User: A tryptophan on a helix stands out at this site on acylphosphatase from Lactobacillus johnsonii. How does the starting nanobody meet it?

Target: MKTVTMRVTGLVQGVGFRWTTQMIAQELGITGTVKNNPDGSVSIVAQGDELPLEHFIKKIKASPSVAAHVDHVDLKIIPNTEKFTRFSVVY

Starting nanobody: QLQLVESGGGLVQAGGSMRLSCAASGSIIGYVMGWHRQAPGKQRELVAAIFGRYTLYDDSVKGRFTISRDNTKNTVYLQMNSLKVEDTAVYYCARINTTRGGSNYYWGQGTQVTVSS

Co-folded model of the target and the binder:
Amino acid sequence: MKTVTMRVTGLVQGVGFRWTTQMIAQELGITGTVKNNPDGSVSIVAQGDELPLEHFIKKIKASPSVAAHVDHVDLKIIPNTEKFTRFSVVY
Amino acid sequence: QLQLVESGGGLVQAGGSMRLSCAASGSIIGYVMGWHRQAPGKQRELVAAIFGRYTLYDDSVKGRFTISRDNTKNTVYLQMNSLKVEDTAVYYCARINTTRGGSNYYWGQGTQVTVSS
């Protein structure tokens, strides 16, 4: 089990990106959070097994919805200090 | 002005099945469409959502309920199988417009689902 943070830039707010991210996370068994940042980027915390987590990251980088366009993902691996039981949109 | 009209609710025995429909007066393409429910004394909660090819289910209904849509009829469906008494609620259809701060919801009037044992 690994935990990553992702700071996603591009056309990613107001385009269903948080909904789509949550949907993909549930499909892959990924837990964590997603939120819009004031600067127009989106912050994701994603926790899961290595292979499902890699699939999740790839789907986010590929722009998961027609309306969203991901320009860059700043990814960091972080310690497993918090255990997430679901994937939630936070505000 | 968008209108959402739910139908298909009623009384059903536990273990039974029921299909809800939500007819929209305008296009549902490009929007998140959802089913929510509100039991007496409870807050309205998400049951299922669909956006493009992706779906999302509340844990309490996953594997029993299926959301689907027909874009040519501007209609969203909720197939409910293996119904339980705790599924008793008013079910609301929603079109969900995403915004920078969150989501704006357009609600139907609701349809009652009552599951008896």
């Amino acid at each position: 089990m690994k935990t990553v943070t992702m700071r996603v830039t591009g056309l990613v707010q107001g385009v269903g990106f948080r909904w789509t991210t949550q949907m993909i996370a549930q499909e892959l068994g990924i837990t964590g959070t997603v939120k819009n940042n004031p600067d127009g980027s989106v912050s994701i915390v994603a926790q899961g097994d290595e292979l499902p987590l890699e699939h999740f990251i790839k789907k986010i980088k590929a722009s998961p919805s027609v309306a969203a366009h991901v320009d860059h993902v700043d990814l960091k691996i972080i310690p497993n200090t918090e255990k997430f039981t679901r994937f939630s949109v936070v505000y | 002005q968008l209108q959402l009209v739910e139908s298909g609710g009623g009384l059903v025995q536990a273990g039974g099945s029921m299909r809800l429909s939500c007819a929209a007066s305008g296009s549902i393409i490009g929007y998140v469409m959802g089913w929510h429910r509100q039991a007496p004394g409870k807050q309205r909660e998400l049951v299922a959502a669909i956006f493009g090819r992706y779906t999302l289910y509340d844990d309490s209904v996953k594997g029993r309920f299926t959301i689907s849509r027909d874009n040519t009829k501007n209609t969203v469906y909720l197939q409910m199988n293996s119904l339980k008494v705790e599924d008793t609620a008013v079910y609301y259809c929603a079109r969900i417009n995403t915004t920078r701060g969150g989501s704006n919801y357009y609600w139907g009037q609701g349809t009652q689902v009552t599951v008896s044992s």

Expert: That residue is Trp19, numbering each chain sequentially rather than by an antibody scheme. The binder surrounds it with Val32, Leu46, Ala49, Leu56 and Ile96. CDR2 also covers target Met23, while CDR3 follows the target loop from Gln13 to Gly16. All structures and binding outcomes here are computed, and none comes from measurement.

User: What does G52E in CDR2 do?

Expert: It makes a far better predicted binder. Glycine has no lasting contact, whereas Glu52 lies against target Ser65 and Val66 and hydrogen-bonds to the Val66 backbone. Binder Tyr54 also gains a bond to the backbone of target Pro64, so CDR2 seems to acquire an anchor on this loop. The variant becomes the template, the best design so far, on which each trial builds and against which it is judged.

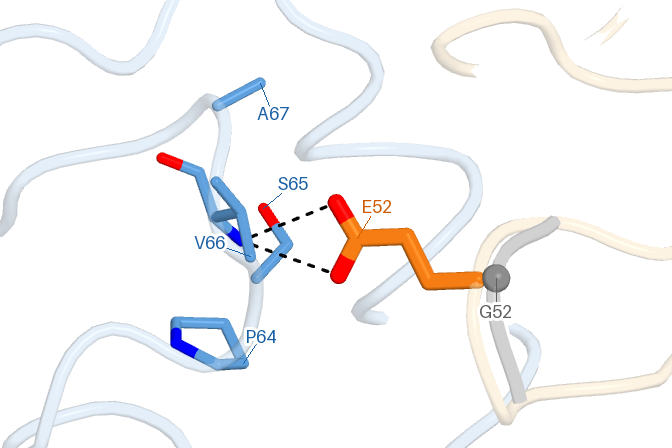
G52E beside target Pro64 to Ala67, with the old residue gray, the new one orange and target residues blue. These views use one predicted model apiece and draw its polar contacts as dashes; a bond that most other predictions lack is treated as absent in the text.

User: And L56Y in CDR2 with G101I in CDR3?

Expert: The predicted effect is strongly negative. Tyr56 keeps leucine's contacts with target Gln22, Met23 and Gln26 but loses Trp19. Position 101 only grazes target Arg18 and Tyr91 either way, and binder Thr98 loses its bond to target Gly14. The ring may fit badly at 56, though the two mutations are not separated.

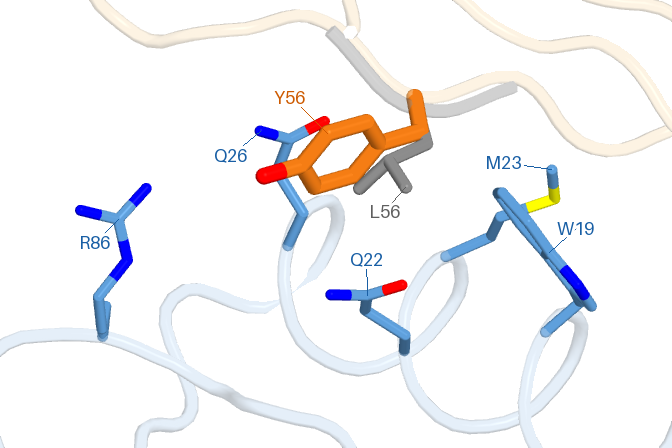
L56Y with target Trp19, Gln22, Met23 and Gln26.

User: What about Y54W and L56I, both in CDR2?

Expert: This is a far poorer predicted binder, with no reliable placement on the target. In the template, Tyr54 covers target Thr20, Met23, Ile24 and Pro64, and Leu56 lies along the same helix. Isoleucine branches nearer the backbone and might disturb that fit, but this trial cannot assign blame.

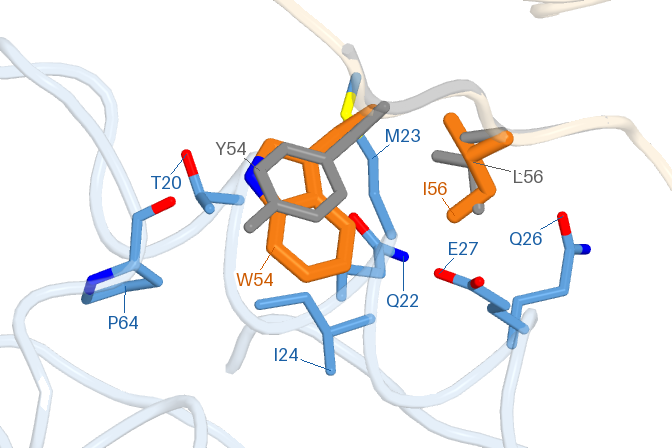
Y54W and L56I laid onto the earlier design's pose, near target Thr20, Met23, Ile24 and Gln26.

User: How does T98F in CDR3 fare?

Expert: Its predicted effect is negative. Thr98 hydrogen-bonds to the backbone of target Gly14 and Gly16. Phenylalanine touches both, plus Val15 and Trp19, but has no hydroxyl. The wider contact apparently fails to repay the lost bonds.

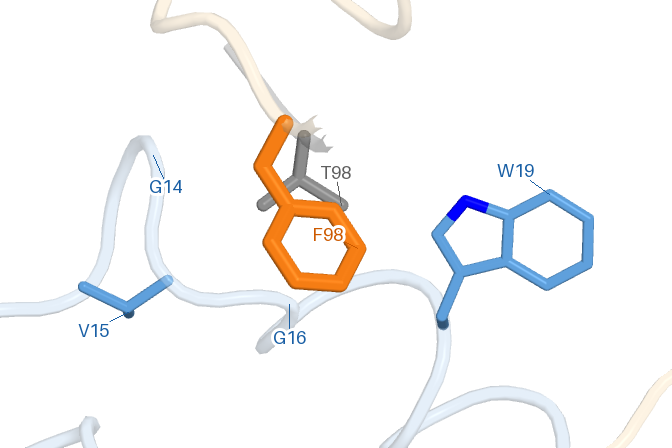
T98F with target Gly14, Val15, Gly16 and Trp19.

User: Suppose CDR2 takes F51L and E52N?

Expert: Predicted binding is much poorer, and the pose is uncertain. The template's Phe51 rests on target Gly16 and Met23, while Glu52 holds the Val66 backbone. Smaller side chains may fall short of these neighbouring surfaces.

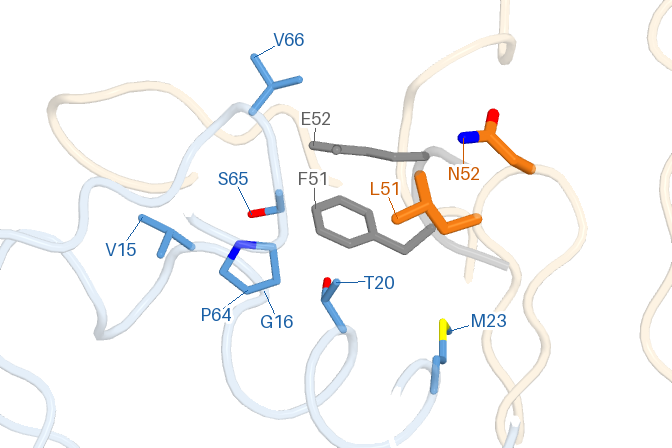
F51L and E52N with target Gly16, Met23, Ser65 and Val66.

User: What comes of V32T in CDR1 with Y57H in CDR2?

Expert: The predicted effect is sharply negative, and no dependable complex emerges. In the template, Val32 touches target Trp19, and Tyr57 bonds to target Gln26 through its backbone. A hydroxyl in place of a methyl may be unwelcome beside the tryptophan, although the histidine could also contribute.

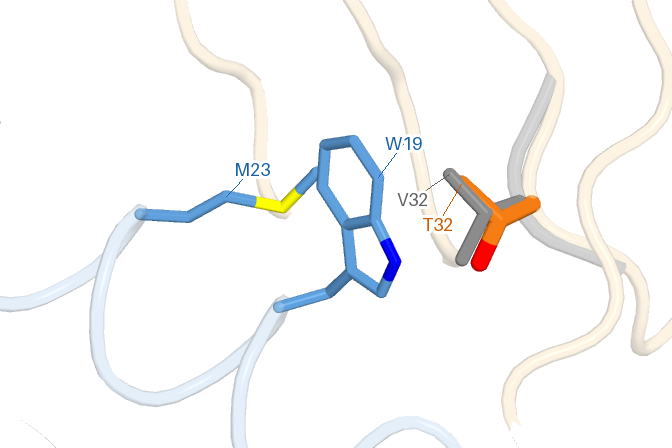
V32T laid onto the earlier design's pose, beside target Trp19 and Met23.

User: And Y54I with R100K in CDR3?

Expert: The pair gives a much poorer predicted binder, whose position is too uncertain to read. Isoleucine cannot supply Tyr54's ring or its bond to target Pro64, and lysine may not reproduce Arg100's bond and packing with target Gln13. Either loss could matter.

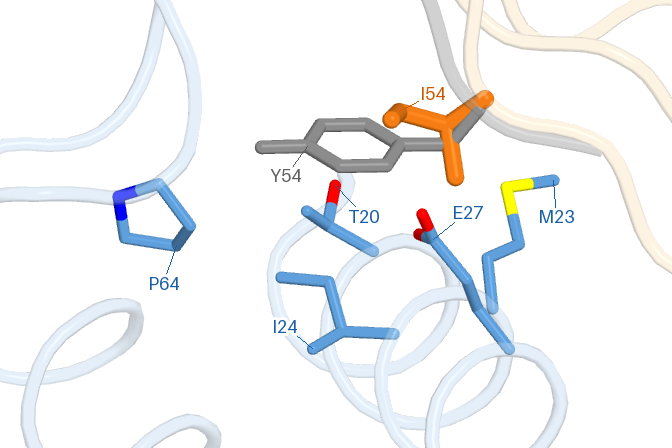
Y54I laid onto the earlier design's pose, near target Thr20, Met23, Ile24 and Pro64.

User: What do N97D and N104I do in CDR3?

Expert: They yield a better predicted binder, and both enter the template. Neither position makes steady contact with the target before or after, so the contacts do not explain the gain. An effect on loop shape is possible.

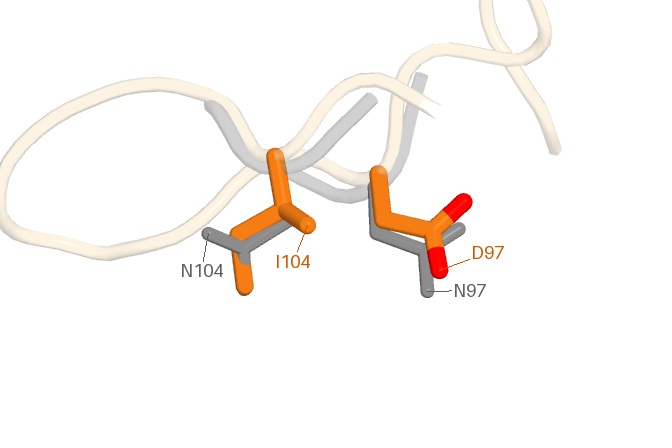
N97D and N104I, with no target residue close enough to draw.

User: How about A49S in CDR2?

Expert: The predicted effect is large and negative. Ala49 sits against target Trp19, but with serine the nanobody docks differently, and Ser49 meets target Leu51 and His55, hydrogen-bonding to the latter. The snug, nonpolar space beside Trp19 probably accommodates a hydroxyl poorly.

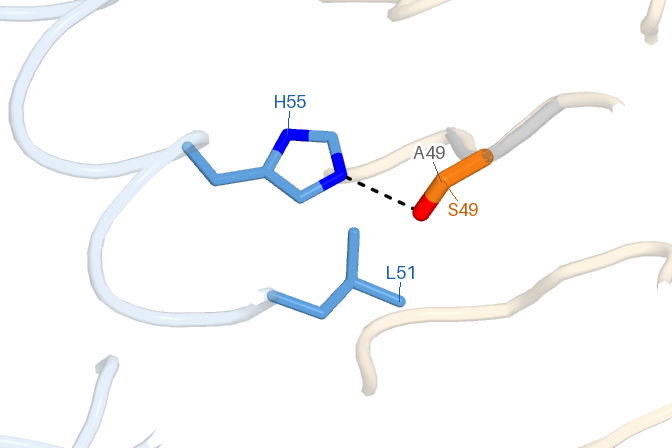
A49S with the old binder laid onto the new pose, beside target Leu51 and His55.

User: What happens with R53K in CDR2?

Expert: Predicted binding is essentially unchanged, and the template keeps arginine. Arg53 hydrogen-bonds to the backbone of target Pro64, while lysine finds no regular partner. That bond alone seems to add little.

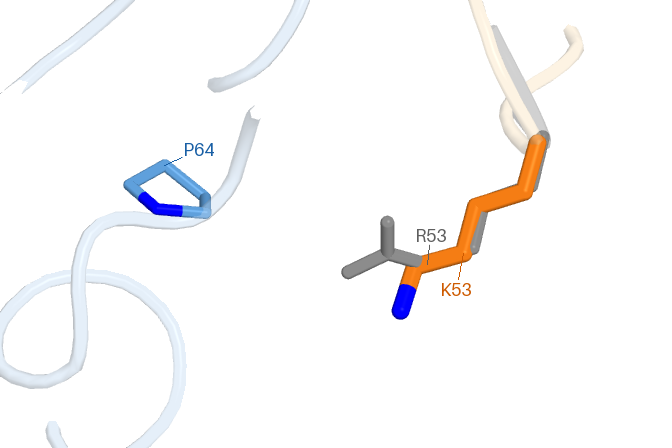
R53K beside target Pro64.

User: And I96V in CDR3?

Expert: It is a far poorer predicted binder. Both residues touch target Trp19, but valine is one carbon smaller and may fill the space less well. Binder Arg53 also loses its Pro64 bond and sits near the like charge of target Lys59, suggesting a wider shift.

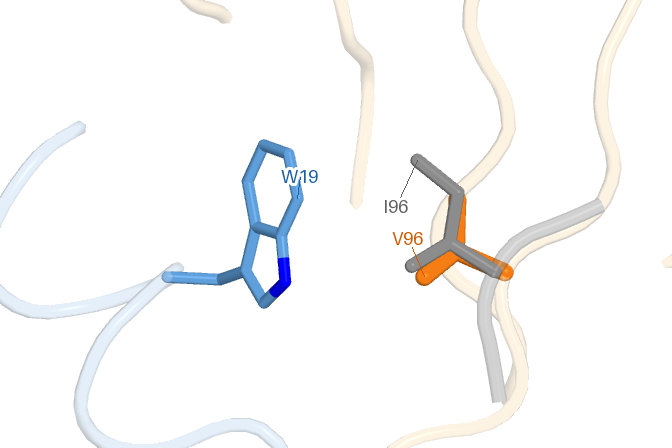
I96V beside target Trp19.

User: What if F51L is paired with R53Y?

Expert: The predicted effect is negative. Leu51 keeps target Met23 but trades Gly16 for Thr20, and Tyr53 drops the Pro64 bond. The backbone of binder Arg100 also loses a bond to target Arg18. Since R53K gives up the Pro64 bond harmlessly, the missing ring at 51 is a plausible, unproven cause.

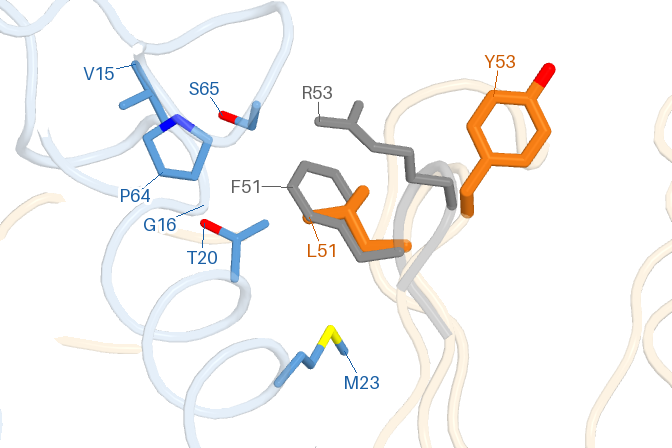
F51L and R53Y with target Gly16, Thr20, Met23 and Pro64.

User: How does Y57W compare?

Expert: It is about neutral for predicted binding, so Tyr57 stays. Tryptophan retains the backbone bond to target Gln26 and adds packing there, to no evident benefit. A main-chain bond is available with either ring.

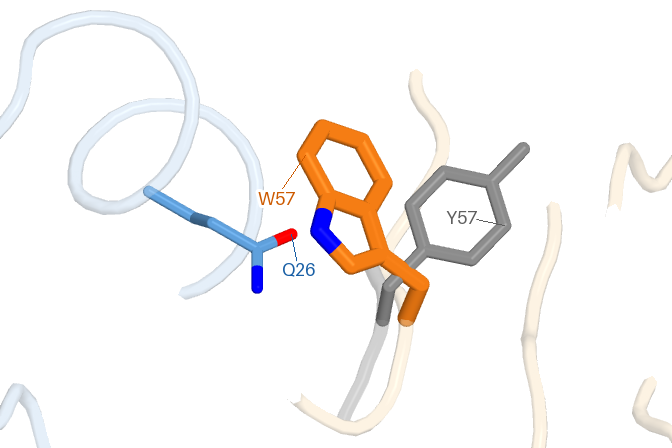
Y57W beside target Gln26.

User: What about Y54W with S103D in CDR3?

Expert: The predicted effect is positive, and the template takes both. Trp54 keeps target Thr20, Met23, Ile24 and the Pro64 backbone bond, while its packing moves from Pro64 to Lys59. Asp103 hydrogen-bonds to target Trp19 as serine does, and the backbone of binder Gly101 gains a bond to target Arg18. The broader ring or the charged acceptor could be responsible. Tryptophan's fit here also casts suspicion on L56I in the earlier pairing.

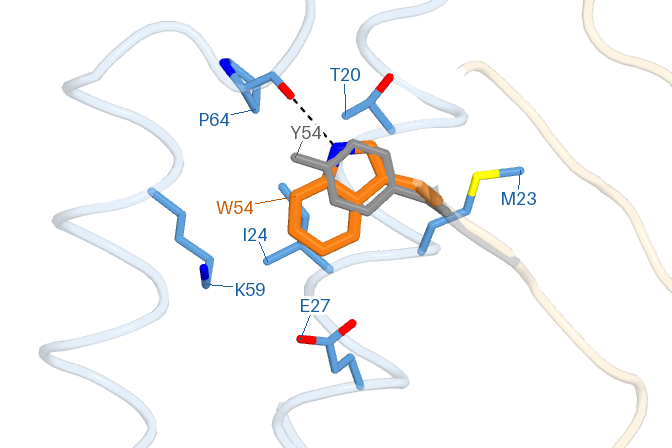
Y54W with target Thr20, Met23, Ile24, Lys59 and Pro64.

User: And W54F with T55Y in CDR2?

Expert: That variant is a poorer predicted binder. Phe54 still covers target Thr20, Met23 and Ile24 and touches Pro64 and Ser65, but it leaves Lys59 and cannot donate the bond to Pro64. Position 55 only skims target Met23 and Gln26 in both forms, so the missing donor is a reasonable suspect.

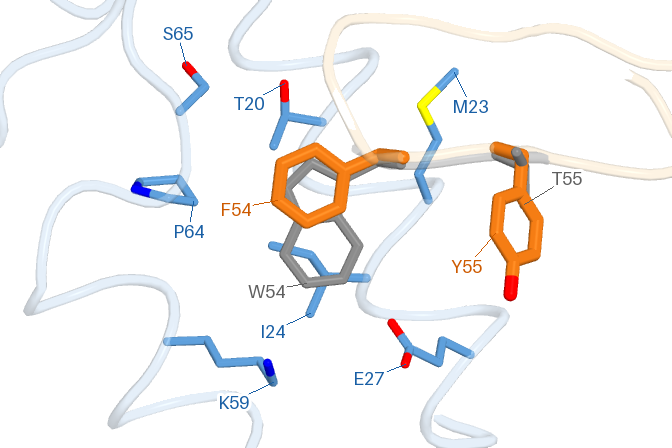
W54F and T55Y with target Met23, Ile24, Lys59 and Pro64.

User: What follows from T55W with Y105K in CDR3?

Expert: Together they have a negative predicted effect. Trp55 remains at the fringe of target Met23 and Gln26, Lys105 gives up tyrosine's faint contact with target Trp19, and binder Gly101 loses its Arg18 bond. The cost may be indirect, and neither mutation is isolated.

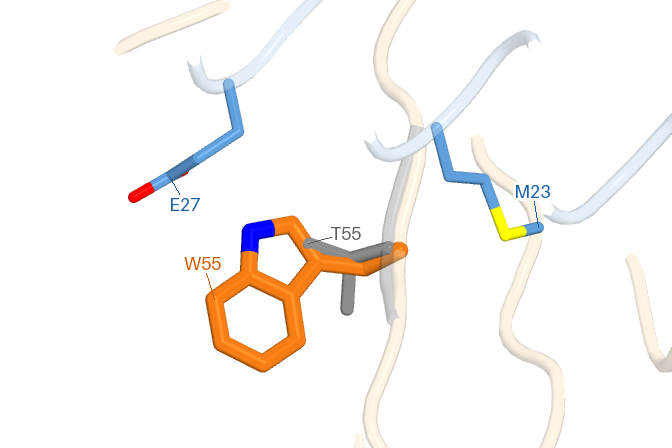
T55W near target Met23 and Glu27.

User: How do L56F and D103P fare?

Expert: They make a far poorer predicted binder, without a trustworthy pose. In the template, Leu56 rests on target Trp19 and Asp103 hydrogen-bonds to it. Phenylalanine may crowd the helix, while proline removes the side-chain acceptor and constrains CDR3.

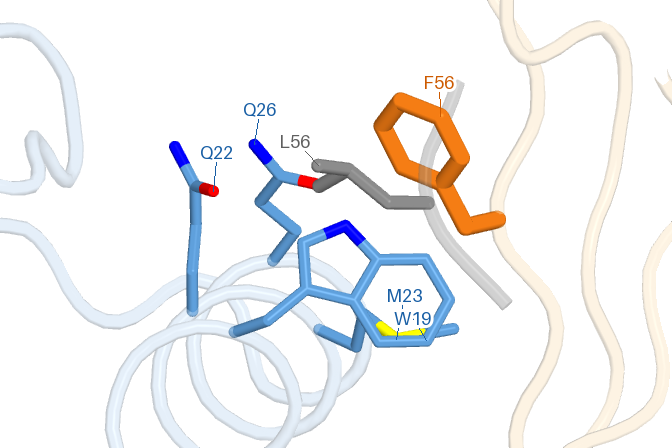
L56F with target Trp19, Gln22, Met23 and Gln26.

User: Which design ranks highest overall?

Expert: The template carrying G52E, Y54W, N97D, S103D and N104I. It is a far better predicted binder than the start, with a confidently modelled interface.

Its sequence: QLQLVESGGGLVQAGGSMRLSCAASGSIIGYVMGWHRQAPGKQRELVAAIFERWTLYDDSVKGRFTISRDNTKNTVYLQMNSLKVEDTAVYYCARIDTTRGGDIYYWGQGTQVTVSS

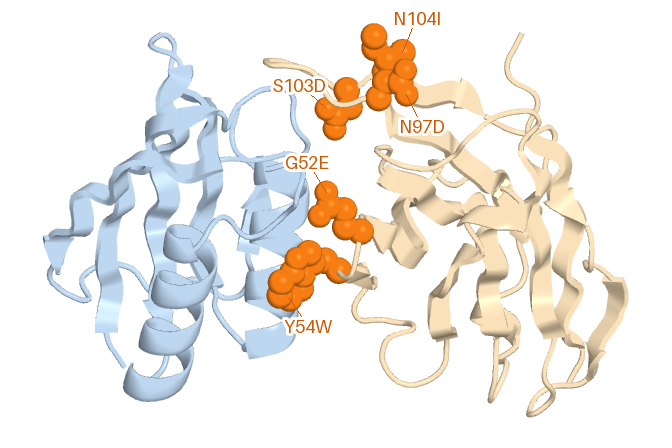
The whole final complex, with the target pale blue, the binder pale orange and side chains that differ from the start as orange spheres.

User: What does this target want from a binder?

Expert: The predictions favor a close-fitting, nonpolar pocket for target Trp19, built from binder Val32, Leu46, Ala49, Leu56 and Ile96, with a hydrogen-bond acceptor at 103. Around target Met23, they favor Phe51 and a ring at 54 that can donate a bond to target Pro64. The target's loop backbones suit polar partners, with binder Glu52 at Val66 and Ala67, and binder Thr98 at Gly14 and Gly16. The binder's main chain adds bonds to target Arg18, Gln26 and Asn36, and Asp97 with Ile104 is favored as a pair despite making no steady contact.

The clearest changes to avoid are a hydroxyl at 49, a shorter side chain at 96 and a nonpolar ring at 98. Replacing Leu56 also looks unfavorable, though only paired mutations test it. Lysine at 53 and tryptophan at 57 are tolerated without predicted gain.